Engineer: A tryptophan juts from a helix at this site on Immunity protein 8, from Clostridiaceae, beside a sheet that our 68-residue helical minibinder lies across.

The target is MCIRIVSLSIKPKEVLELLMRDVDGDLIHHEYHEIEDDIGFGYVVIEKFYTMPKHEKMIVVNTENLDHITNATIIVTPDYEEWVYHFDLESYDVCMDEIMEILDEYILEEREE

The starting binder is MLARRLRRMLETMEKIAEENPRLAGAFGYIYRTKARRFGLSEEDLEEIAERILEIRRRWREEREEEEQ

Structure prediction before any mutation:
């Protein structure tokens, strides 16, 4: 499981909309809960298929600004066989880099796990 | 209000994890991160999170048996 934690210059609802629009994959689920104007939390689940080698990744991004700073937790996990066969760690980095590239211009700071 | 909305999110996560057990680890991590960050800790929320992680444990045990 590969995890990155970032702060962003856009609101959580905008983060979710951007990911749903720009990540090349299948949307499994999304939800957003608004506490007050522009303050809320939510997450998106996307499945991505790769052909070289053929495999799948599941992407979960949780985001919130409950302390008035937009934070996102980005998690990449394999669809199956995670514990049976050790997939190349570079394939996780490839998937994570695609997500980070979509968010790049909005990233303010990256945090430790 | 916040705890109730978080409970709703976790209940939905549990339903998704029942259909997609490989997501349970990610959902459990998200819950623990939110509880720690905002000091939200209720027995109900922890029970839901534990059920989500139990789904992952059962799924991994089932897969290990099949691969042997």
């Amino acid at each position: 499981m590969c995890i990155r934690i970032v702060s962003l210059s856009i609101k959580p609802k905008e983060v979710l909309e951007l990911l749903m629009r720009d990540v090349d994959g299948d949307l499994i689920h999304h939800e957003y809960h608004e506490i007050e104007d522009d303050i809320g939390f939510g997450y998106v689940v996307i499945e991505k298929f790769y052909t070289m080698p053929k495999h799948e990744k599941m992407i979960v991004v949780n985001t919130e600004n409950l302390d008035h700073i937009t934070n996102a937790t980005i998690i990449v996990t394999p669809d199956y066989e995670e514990w049976v066969y050790h997939f190349d760690l570079e394939s996780y980095d490839v998937c994570m880099d695609e997500i980070m590239e979509i968010l790049d211009e909005y990233i303010l700071e990256e945090r430790e796990e | 209000m916040l705890a109730r909305r978080l409970r709703r999110m976790l209940e939905t996560m549990e339903k998704i994890a029942e259909e997609n057990p490989r997501l349970a680890g990610a959902f459990g991590y998200i819950y623990r991160t939110k509880a720690r960050r905002f000091g939200l800790s209720e027995e109900d929320l922890e029970e839901i999170a534990e059920r989500i992680l139990e789904i992952r444990r059962r799924w991994r045990e089932e897969r290990e048996e099949e691969e042997q």

Analyst: That is the target's Trp83. All structures and binding effects here come from computation, not measurement.

Engineer: Each step mutates the running best binder. Is R37F, in helix 2, a downgrade?

Analyst: Yes, a large predicted downgrade. Arg37 forms salt bridges with the target's Glu64 and Asp67, though it lies near the target's like-charged Arg111. Phenylalanine trades those for contact with the target's Leu66, and probably suits these charged surroundings poorly.

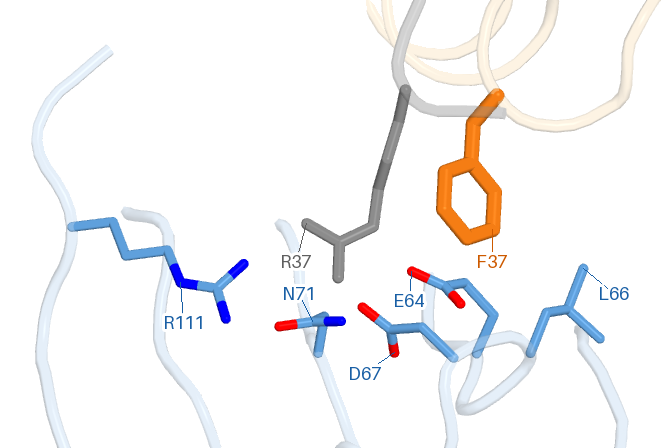
R37F near Glu64, Leu66 and Asp67, with the old side chain gray, the new orange and target residues blue. These views use one predicted model apiece and draw its polar contacts as dashes; the text counts only contacts that most of the models share.

Engineer: True or false: I30N, in helix 2, strengthens binding.

Analyst: False; predicted binding weakens. Ile30 rests against the target's Asn62 and Ile75, while asparagine keeps only Asn62. The binder's Tyr29 picks up Ile75, but apparently cannot replace the lost hydrophobic packing.

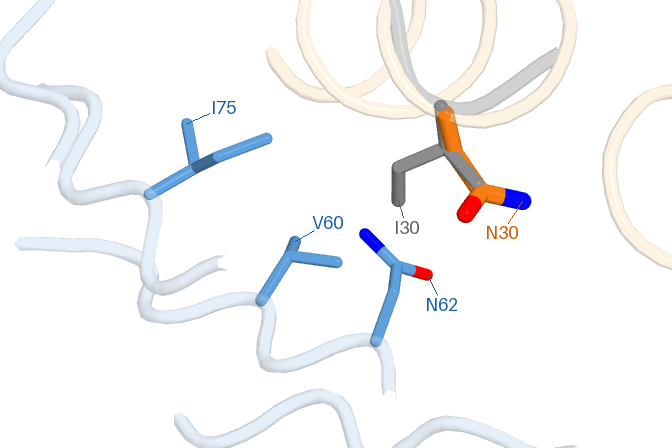
I30N with the target's Val60, Asn62 and Ile75.

Engineer: Say whether L6M, in helix 1, raises binding.

Analyst: It doesn't; it lowers predicted binding. Leu6 only grazes the target's Phe41, whereas methionine settles against it. That added contact leaves the decline unexplained.

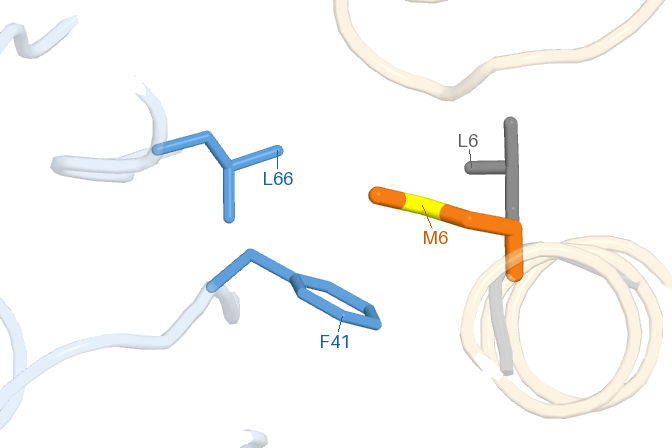
L6M beside the target's Phe41 and Leu66.

Engineer: Rate R37E as a modification.

Analyst: Neutral, by prediction. Glutamate gives up the salt bridges and puts negative charge near the target's Glu64 and Asp67. Those bridges therefore look dispensable; staying charged and well hydrated may matter more.

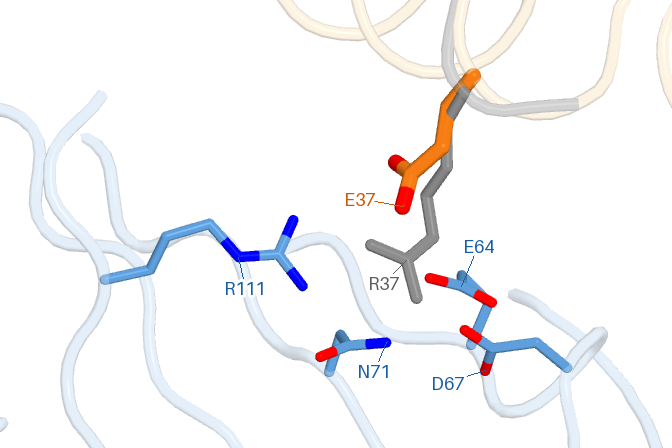
R37E among the target's Glu64, Asp67 and Arg111.

Engineer: Is A26R, in helix 2, bad news for binding?

Analyst: Yes, predicted binding suffers badly. Ala26 nestles against the target's Val60 and Ile75. With arginine, the binder cannot be placed reliably, so its contacts are unknown. A long, charged side chain probably cannot fit this tight hydrophobic spot.

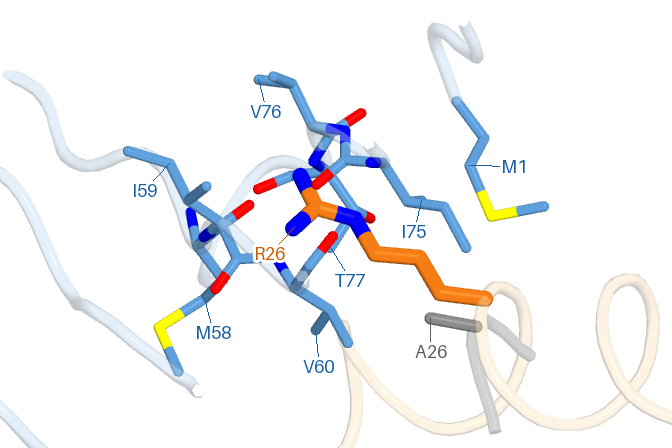
A26R laid onto the earlier design's pose, near the target's Val60 and Ile75.

Engineer: Tell me if R22A, in helix 2, compromises binding.

Analyst: No, predicted binding is intact. Arg22 leans on the target's Asp79, while alanine just brushes Thr77 and Pro78. The arginine seems to contribute little in this design.

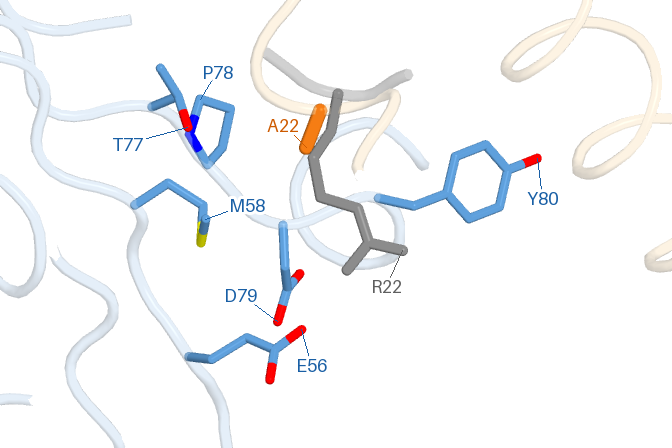
R22A near the target's Thr77, Pro78 and Asp79.

Engineer: Should M9Y, in helix 1, count as a downgrade?

Analyst: Yes, a predicted downgrade. Met9 lies on the target's Phe41 and Tyr43. Tyrosine keeps Phe41, leaves Tyr43, reaches Glu64 and Leu66, and hydrogen-bonds to Asn62. The binder shifts, and its Met13 loses Tyr43 too. The rigid ring may disrupt more than it adds.

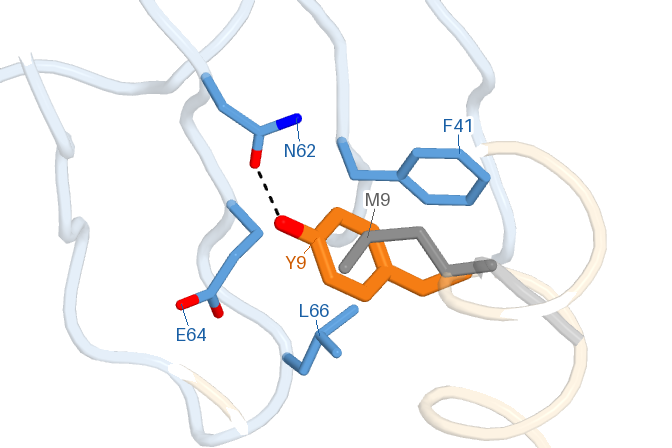
M9Y with the old binder laid onto the new pose, near the target's Phe41, Asn62 and Glu64.

Engineer: True or false: R56P, in helix 3, strengthens binding.

Analyst: True, predicted binding improves, and this becomes the running best. Arg56 has no lasting target contact. Proline sits against the target's Trp83, as the binder's Pro21 and Arg22 now do. Proline rings often stack well on aromatics, and this one may also reshape the helix favorably.

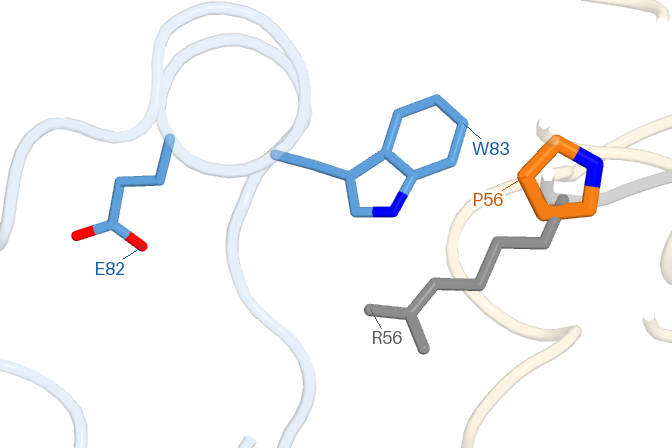
R56P beside the target's Glu82 and Trp83.

Engineer: Say whether P56V raises binding.

Analyst: It doesn't; predicted binding drops sharply. Valine fails to hold proline's contact with the target's Trp83, and the binder's Arg22 loses the target's Asp79. This suggests that proline's shape matters beyond its hydrophobicity.

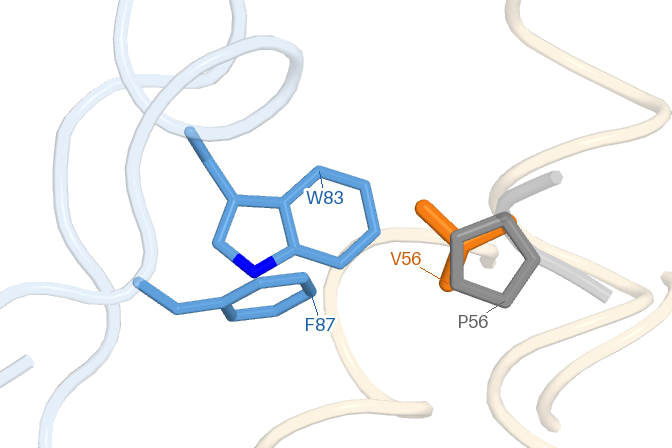
P56V near the target's Trp83 and Phe87.

Engineer: Rate L23K, in helix 2.

Analyst: Very harmful, the prediction says. Leu23 covers the target's Val45 and Met58. Lysine keeps Met58 and forms salt bridges with Glu47 and Asp79, but leaves Val45. The binder moves, and its Arg22 loses its own bridge to Glu47. The new ion pairs seem poor compensation for hydrophobic packing.

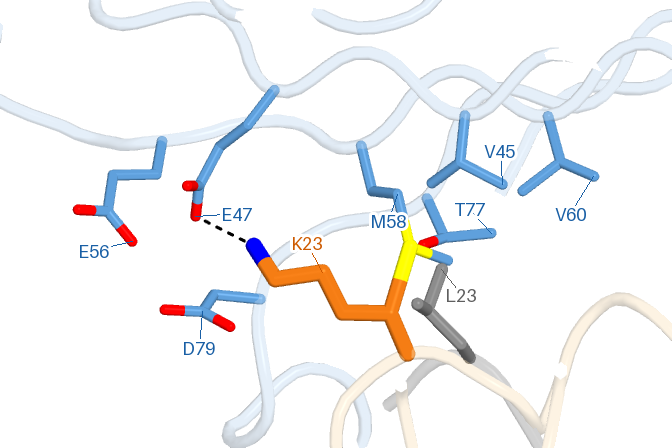
L23K among the target's Val45, Glu47, Met58 and Asp79.

Engineer: Is R37Y bad news for binding?

Analyst: Yes, predicted binding suffers heavily. Arginine's bridge to the target's Asp67 disappears, and tyrosine finds no stable partner. The binder's Pro21 and Arg22 also slip off Trp83. A hydroxyl apparently does not make an aromatic acceptable here.

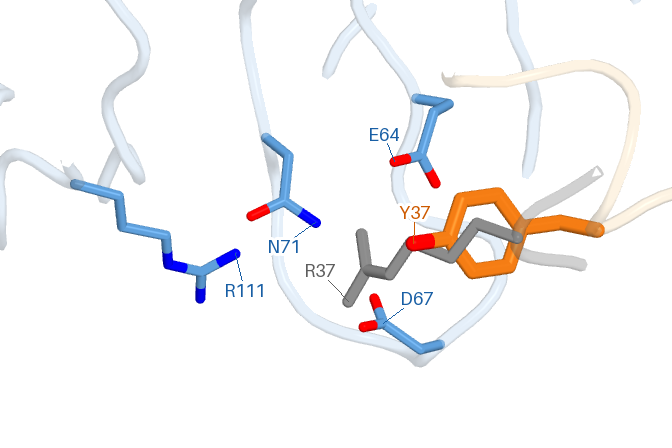
R37Y near the target's Glu64, Asp67 and Arg111.

Engineer: Tell me if F27M, in helix 2, compromises binding.

Analyst: Yes, severely, in the prediction. Phe27 spans the target's Tyr43, Val45 and Val60, while methionine only skims Tyr43 and Val45. This patch seems to need the ring's broad, flat face.

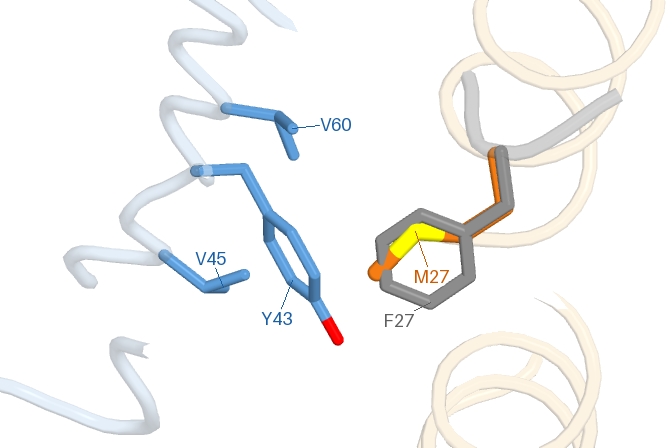
F27M over the target's Tyr43, Val45 and Val60.

Engineer: Is R63V, in helix 3, a downgrade?

Analyst: No, it is predicted to be a lateral move. Arg63 only glances off the target's Tyr85, and valine makes no persistent contact, so there is probably little to lose.

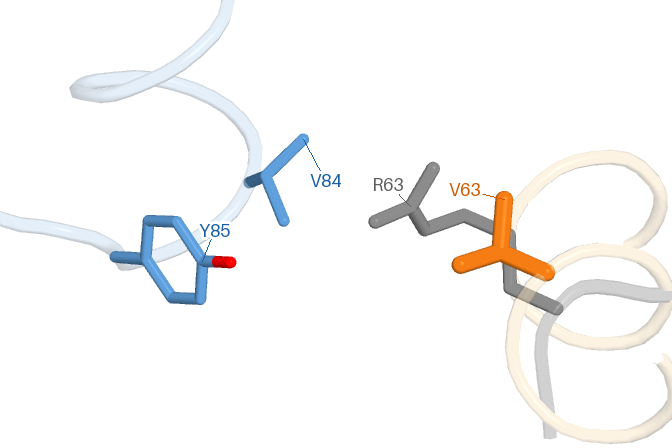
R63V near the target's Val84 and Tyr85.

Engineer: True or false: F38Y, in helix 2, strengthens binding.

Analyst: True, predicted binding improves, making this the running best. Tyrosine preserves phenylalanine's packing on the target's Glu64 and Leu66, extends it to Asp67, and hydrogen-bonds to Glu64. The hydroxyl likely helps by satisfying an acidic neighbor without sacrificing the ring.

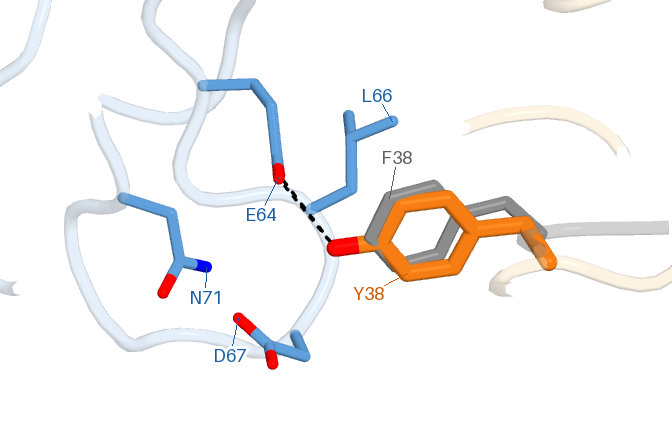
F38Y with the target's Glu64, Leu66 and Asp67.

Engineer: Say whether R37V raises binding.

Analyst: It doesn't; predicted binding falls steeply. Valine exchanges the bridge to the target's Asp67 for packing on Glu64 and Leu66, and the binder's Tyr38 loses its hydrogen bond to Glu64. Like the aromatics, it suggests that an uncharged, hydrophobic residue is unwelcome here.

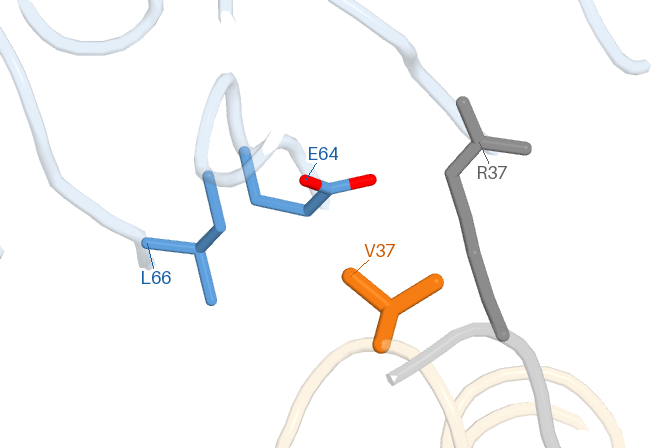
R37V with the old binder laid onto the new pose, beside the target's Glu64 and Leu66.

Engineer: Rate R22Y.

Analyst: Harmful, by prediction. Arg22 now forms salt bridges with the target's Glu47 and Glu56 and touches Met58, Asp79 and Trp83. Tyrosine keeps that packing and adds Tyr80, but forfeits the bridges. Since alanine was tolerated earlier, either the charge matters more in this design or the ring fits poorly.

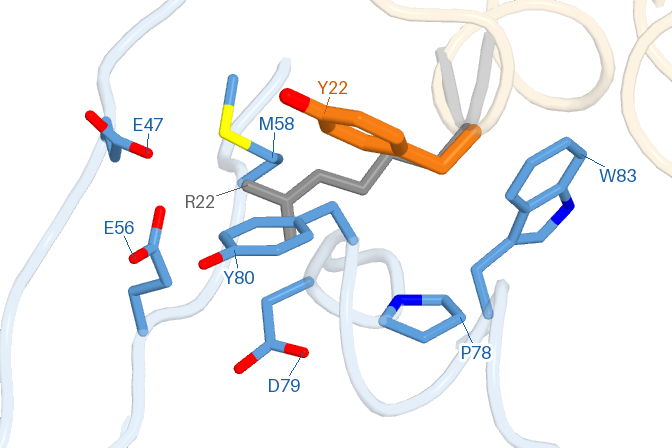
R22Y among the target's Glu47, Glu56, Tyr80 and Trp83.

Engineer: Which design comes out best?

Analyst: The one carrying R56P and F38Y. It is predicted to bind far better than the start, with a confidently modelled interface.

Its sequence is MLARRLRRMLETMEKIAEENPRLAGAFGYIYRTKARRYGLSEEDLEEIAERILEIPRRWREEREEEEQ

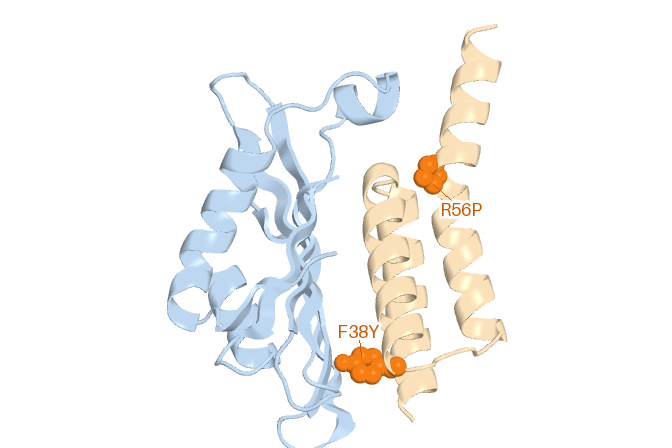
The final complex, target pale blue and binder pale orange, with the side chains that differ from the start as orange spheres.

Engineer: What does this target want from a binder?

Analyst: The predictions favor a hydrophobic helix 2 face against the target's sheet: leucine at 23 on Val45 and Met58, a small residue at 26 on Val60 and Ile75, phenylalanine at 27 across Tyr43, Val45 and Val60, and isoleucine at 30 on Ile75. In helix 1, they favor keeping Leu6 and Met9 by the target's Phe41.

Around that core, they favor proline at 56 against the target's Trp83 and tyrosine at 38 bonding to its Glu64. Binder position 37 seems to need a charge of either sign, arginine suits 22 in the final design, and 63 appears tolerant. They disfavor charged or polar substitutions in the core, bulk at 9 or 26, and hydrophobic residues at 37, even when these bring new contacts.